# Sequence changes in a nanobody against phosphopantetheine adenylyltransferase

The target is bacterial phosphopantetheine adenylyltransferase: MSITPRAIYAGSFDPLTYGHLNVIERGARIVGELVVAVARNTSKNGVFSTDERIELIREATQHIDNIRIDAFEGLLVEYARKIDARLLLRGLRSVNDFQYEFQMALTNKELWADIDTVFLATEGKYAHVASSLIREIVAMGGSVRGMVPEHVERKLVEKLAPR

The starting nanobody, numbered sequentially along its chain, is: EVQLVESGGGLVQPGGSLRLSCAASGFTFDDFDMYWVRQAPGKGLEWVSEIISDGSSTKYPQSVRGRFTISRDNAKNTLYLQMNSLRPEDTAVYYCAKDSEPGPNLFDGDSEYVRGQGTLVTVSS

Here is the predicted structure of the unmutated complex.
């Protein structure tokens, strides 16, 4: 049995989507411990507090034994250094995603030479609807069924749906 | 300033076809995923289609799958929606939209959802 490293999967998760959850589930099977790291205050149009986002993720991931959910602010690589996590996990959908993510990976490695980035090819069955569009759909009275977990959908409607 | 300008809407009979266009400016178009969304009278906003930045993957909800086709011409900064076999329930204002999630890294991005003014599609006899 080889020792597998601690990895970070970071994001705003405002809200958590099935696309995020798929990467979390797959990542946790590959690494020794996966830290799901919620970035504080990353969007002007955010809807959930950091504590709310952590709880929504925790509820969605109760079936996974080797994860930890945490929050951070500032540079991701500095957080990674603080917790001695030397692996960043990212999902990729296309060649254009890779070009952007590759530059980010190189930038992070310049900041801390011991960091590396691993990419997972995302599954094509999930709509890649960004969290900001999900928030807009709910705010305008639309349905996001099938894009986010049901408990996330309920909280989104509670916070954003018109009355 | 980011601008998205939809065109091509109009009145069409059930079973007909229509092609929508969206002219994009003020950003590097081929770096971004693009979407079509619609809002029918008195209804909520509905996601209609997604195309990733290089055009290699498209997604549709069941309500339009097989009838609608999203495409993009990155050289012309233009997004398209081909709508076939139109039904009265497709009547809506159609918006093209740009989005990207902010990264948690060095970029504390303000990449927010942006949509145009919309183009009205009416499917009626």

The structures and binding effects described here may be plausible, but all are computed and none is measured.

1. P104→L + N105→L puts two leucines into CDR3, where P104 only grazes target R90 and N105 has no steady partner. Binding to the target after this change is predicted to be reduced, so the starting design remains the incumbent. The variant cannot be placed on the target with confidence, which leaves no contacts to interpret. Proline and asparagine both favor turns, so the loop's shape may suffer.

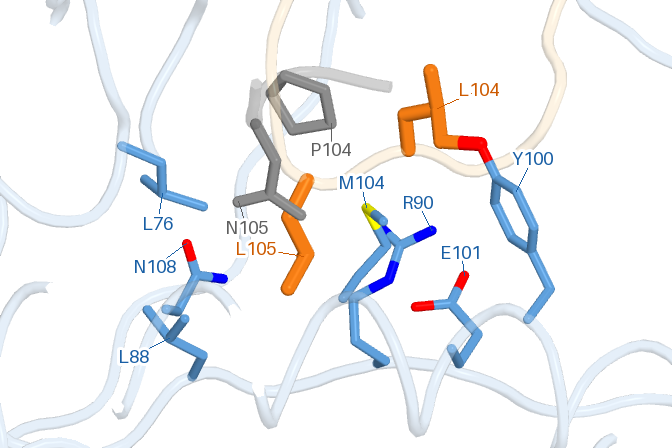
P104→L + N105→L near target R90, Y100, E101 and M104, with old side chains in gray, new ones in orange and target residues in blue. The close-ups each come from a single predicted structure, whose polar contacts are dashed; the text counts only contacts that most of the models share.

2. Y113→L trims a CDR3 residue that lies against the target helix at S132, L133 and E136. Predicted affinity goes up sharply, and this variant becomes the incumbent. Leucine keeps L133 and E136, and the pose shifts: binder W47, P104 and L106 gain target L133, Y100 and A10, respectively, while binder D30 loses a backbone hydrogen bond to target N96. The smaller side chain probably lets the whole nanobody seat itself better.

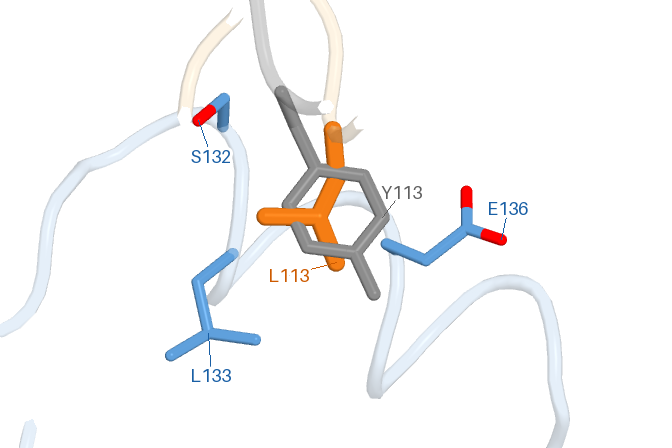
Y113→L beside target S132, L133 and E136.

3. G109→Y adds a ring to a CDR3 glycine whose backbone hydrogen-bonds to that of target G46. The predicted affinity is essentially unaltered, and the incumbent stays. The tyrosine rests on target A39, but binder L106 loses its packing on target A10 and its hydrogen bonds to target S12. The loop appears to trade one set of contacts for another of similar worth.

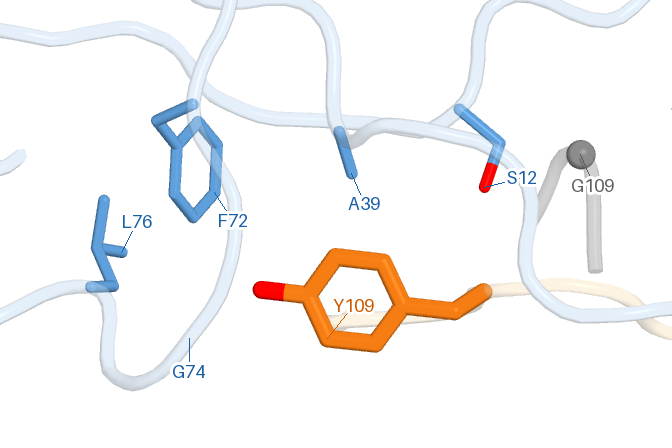
G109→Y near target S12, A39 and F72, with the old binder laid onto the new pose.

4. K59→W + L113→P changes a CDR2 lysine lying on target G124 and A127, along with the leucine on target L133 and E136. The bottom line is much poorer predicted binding, and neither change is kept. W59 hydrogen-bonds to the G124 backbone and meets target H128, while P113 touches target S132 and E136 but no longer L133. Losing that hydrophobic contact and constraining the backbone could explain the drop, although the tryptophan may share the blame.

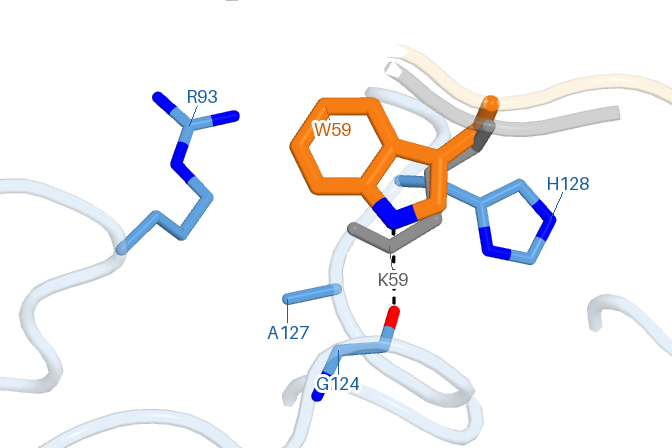
K59→W among target R93, G124, A127 and H128.

5. F107→G removes a CDR3 ring that sits against target A39. This binder is expected to hold the target about as avidly as the incumbent, which remains in place. The glycine just brushes target S12, and binder L106 again lets go of target A10 and S12. In this pose, neither the ring nor those L106 contacts seem essential.

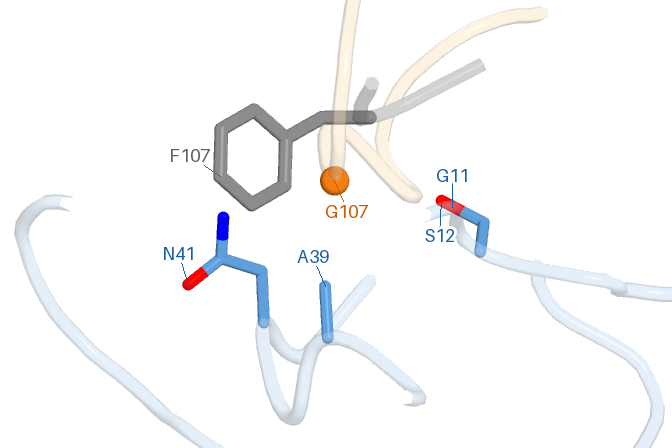
F107→G near target G11, S12, A39 and N41.

6. D99→F replaces a CDR3 aspartate that hydrogen-bonds to target S132. Modelled binding after this change is greatly reduced, so D99 stays. No reliable pose emerges, and the contacts therefore offer no explanation. One possibility is that a rigid aromatic ring does not fit at the base of the loop.

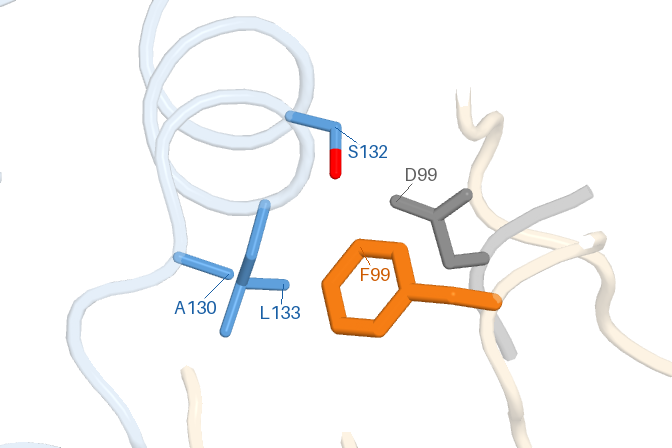
D99→F with target A130, S132 and L133.

7. S111→P alters a CDR3 residue whose backbone hydrogen-bonds to target R135. Predicted affinity goes down steeply, and the serine is retained. The bond to R135 survives, but the pose shifts: binder Y35 loses its hydrogen bond to the backbone of target A130, and binder L106 moves from target A10 and S12 to M104. Proline's restricted backbone likely redirects the loop, with effects well beyond its own position.

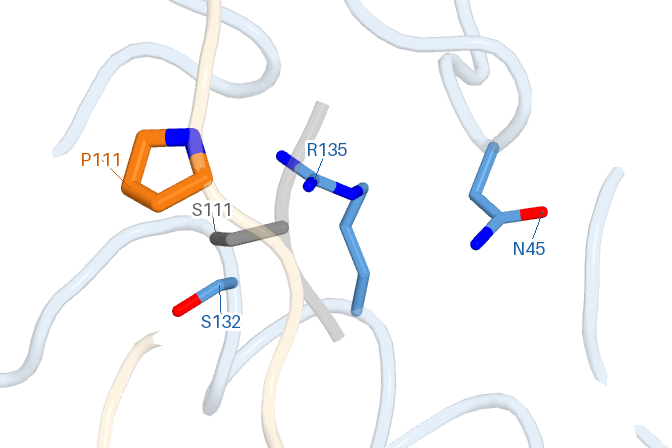
S111→P near target N45, S132 and R135.

8. I52→R + G109→N changes a CDR2 isoleucine resting on target R93 and S94, and the glycine bonded to target G46. Computed affinity is compromised, and the pair is dropped. N109 hydrogen-bonds to target S132 and R135, and in the shifted pose binder F107 finds new packing while Y35 and L106 lose contacts. R52 puts a positive charge next to target R93, so repulsion is a reasonable suspect, though the two changes are not separated.

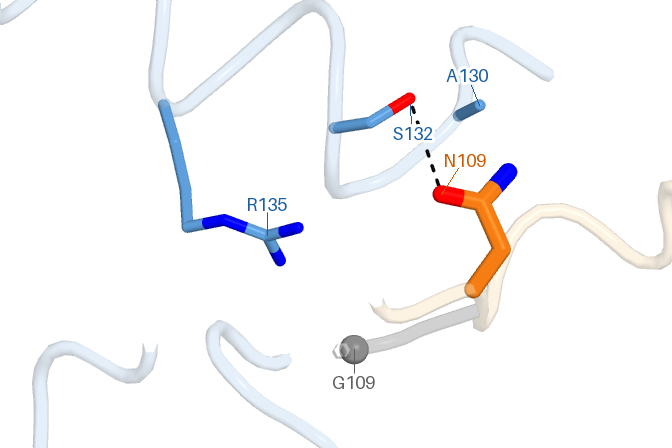
G109→N near target A130, S132 and R135, with the old binder laid onto the new pose.

9. K59→Q + L113→Y takes the charge off the residue on target G124 and A127, and restores tyrosine where leucine meets target L133 and E136. The net result is poorer predicted binding, so the incumbent stands. Q59 hydrogen-bonds to the G124 backbone and Y113 regains target S132, but the pose shifts, and binder W47, P104 and L106 give up the packing they gained in variant 2. That reversal points to the tyrosine, without excluding an effect of Q59.

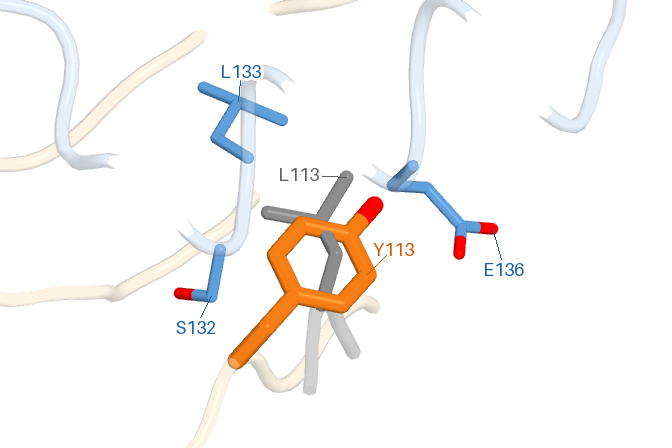
L113→Y beside target S132, L133 and E136.

10. D30→S + D108→Y removes two acids: D30 in CDR1 has no steady contact, and D108 in CDR3 bonds through its backbone to target R135. The variant is predicted to bind about as tightly as the incumbent and is not carried forward. The S30 backbone bonds to target N96, Y108 lies on target G11, and binder D54 and E112 gain hydrogen bonds. Binder L106 loses target A10 and S12, so this looks like another even exchange.

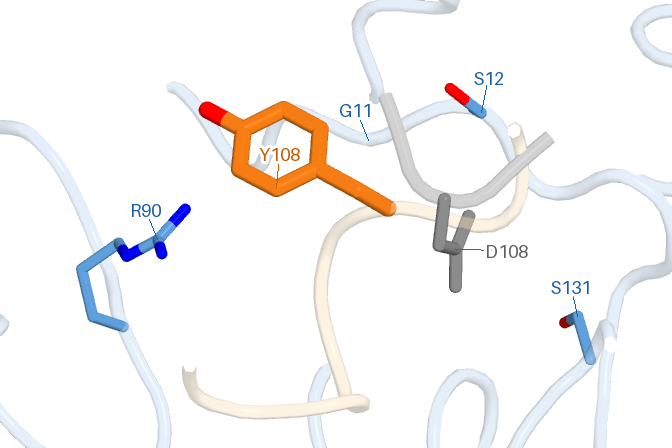
D108→Y near target G11, S12, R90 and S131.

11. G109→R + D110→R changes the stretch of CDR3 facing a target loop, where G109 bonds to target G46, and D110 touches target T42 and hydrogen-bonds to S43 and N45. Binding afterward is predicted to be about unchanged, and the incumbent is kept. R109 skims target S12, while R110 bonds to the N45 backbone but sits near the like charge of target R135. The contacts do not readily explain such tolerance, though the loop may be flexible enough to adapt.

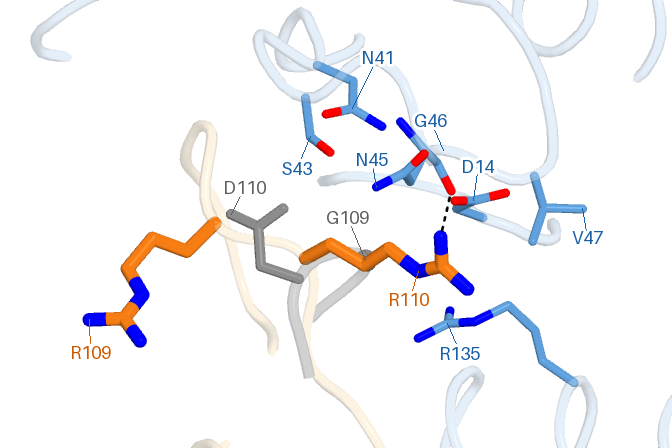
G109→R + D110→R near target S43, N45, G46 and R135.

12. D30→S + E50→F changes the unengaged CDR1 aspartate and a CDR2 glutamate that, in the incumbent, only grazes target R93, H128 and V129. Predicted affinity goes up markedly, and this variant, which retains L113, becomes the incumbent. F50 lies against target A127 and H128, whereas S30 hardly reaches target N96. Binder Y35 and W47 also close onto H128, and Y35 moves its hydrogen bond from the backbone of target A130 to that of H128. Replacing an underused charge with a ring likely completes an aromatic cluster. D30→S brings no evident gain in variant 10, which hints that F50 matters more, but neither change is tested alone.

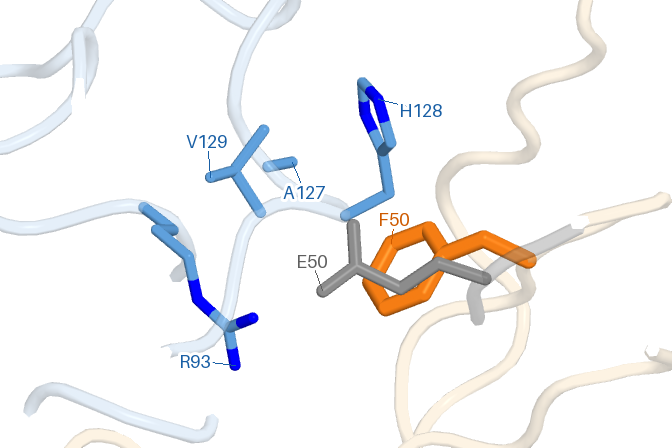
E50→F among target R93, A127, H128 and V129.

13. S30→R + F50→L revisits the serine at the edge of target N96 and the ring on target A127 and H128. Modelled affinity is weakened, so S30 and F50 stay. R30 remains marginal and L50 still touches both partners, but binder Y35 loses its hold on H128 and binder D54 comes off N96. Leucine may support the neighboring aromatics less well than phenylalanine, although a cost from the arginine cannot be ruled out.

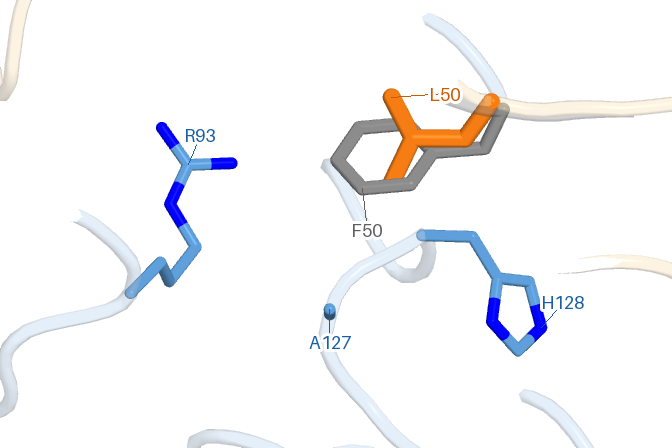
F50→L near target R93, A127 and H128.

14. E112→R reverses the charge of a CDR3 residue in glancing contact with target N45 and S132. On balance, predicted binding is unaffected, and E112 is kept. The arginine makes the same faint contacts, which suggests that charge matters little here.

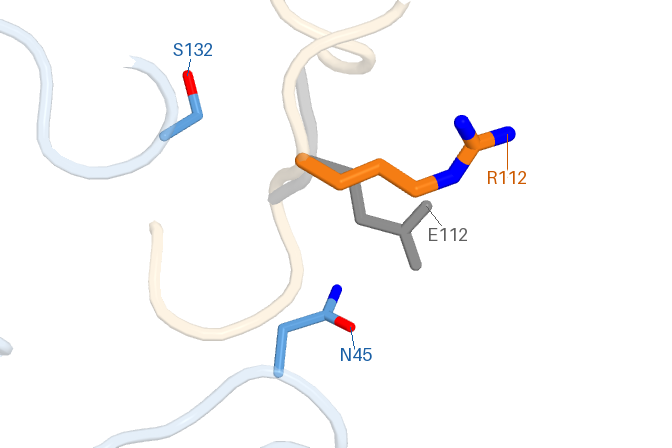
E112→R near target N45 and S132.

15. D31→Y places a ring at a CDR1 position with no steady target contact. The variant is expected to bind about as avidly as the incumbent and is set aside. The tyrosine finds no lasting partner either, so the position probably lies outside the working interface.

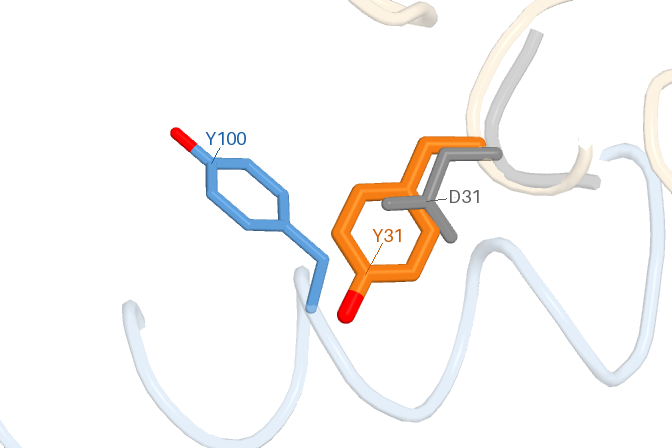
D31→Y with target Y100.

16. D99→I puts a branched hydrophobic residue in place of the aspartate bonded to target S132. Computed binding after this change is roughly the same, and the incumbent stands. The isoleucine only brushes target A130 and S132, binder W47 loses target L133, and binder S111 loses a hydrogen bond to target R135. The bond to S132 thus seems dispensable, and the penalty in variant 6 more likely reflects phenylalanine's size or shape, although the two variants have different parents.

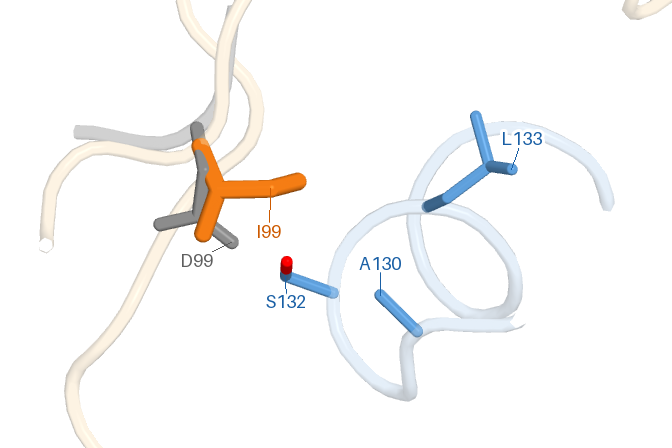
D99→I near target A130, S132 and L133.

The best design overall is variant 12, which differs from the start by D30→S + E50→F + Y113→L. It is predicted to bind far better than the starting nanobody, and its interface is modelled with confidence.

Its sequence is: EVQLVESGGGLVQPGGSLRLSCAASGFTFSDFDMYWVRQAPGKGLEWVSFIISDGSSTKYPQSVRGRFTISRDNAKNTLYLQMNSLRPEDTAVYYCAKDSEPGPNLFDGDSELVRGQGTLVTVSS

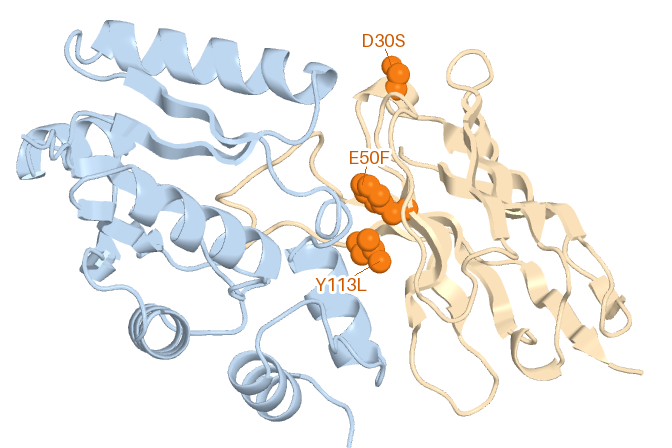
The whole final complex, with the target in pale blue, the binder in pale orange and the side chains from D30→S + E50→F + Y113→L as orange spheres.

The predictions favor a binder that covers the target's A127–H128 loop and the following helix with well-fitted hydrophobic side chains. Aromatics at binder positions 35, 47 and 50 gather around target H128. A leucine at 113, preferred to tyrosine, lies on target L133 and E136, and framework L45 covers target E136, I137 and M140. Salt bridges flank this patch, from binder D33 to target R93 and from binder R115 to target E136. Of these binder positions only 50 and 113 are varied, so the roles of the others rest on modelled contacts alone.

In CDR3, L106 and F107 lie against the target strand around A10, while residues 108 to 111 hydrogen-bond to target S12, S43, N45, S131 and R135, largely through their backbone. Positions 107 to 110 accept quite different side chains with little predicted effect in the earlier incumbent, as do 31 and 112 in the final one. The predictions argue against proline at 111, phenylalanine at 99 and tyrosine at 113. With less certainty, because the changes come in pairs, they also disfavor proline at 113, leucines at 104 and 105, leucine in place of F50, and a positive charge at 52 beside target R93.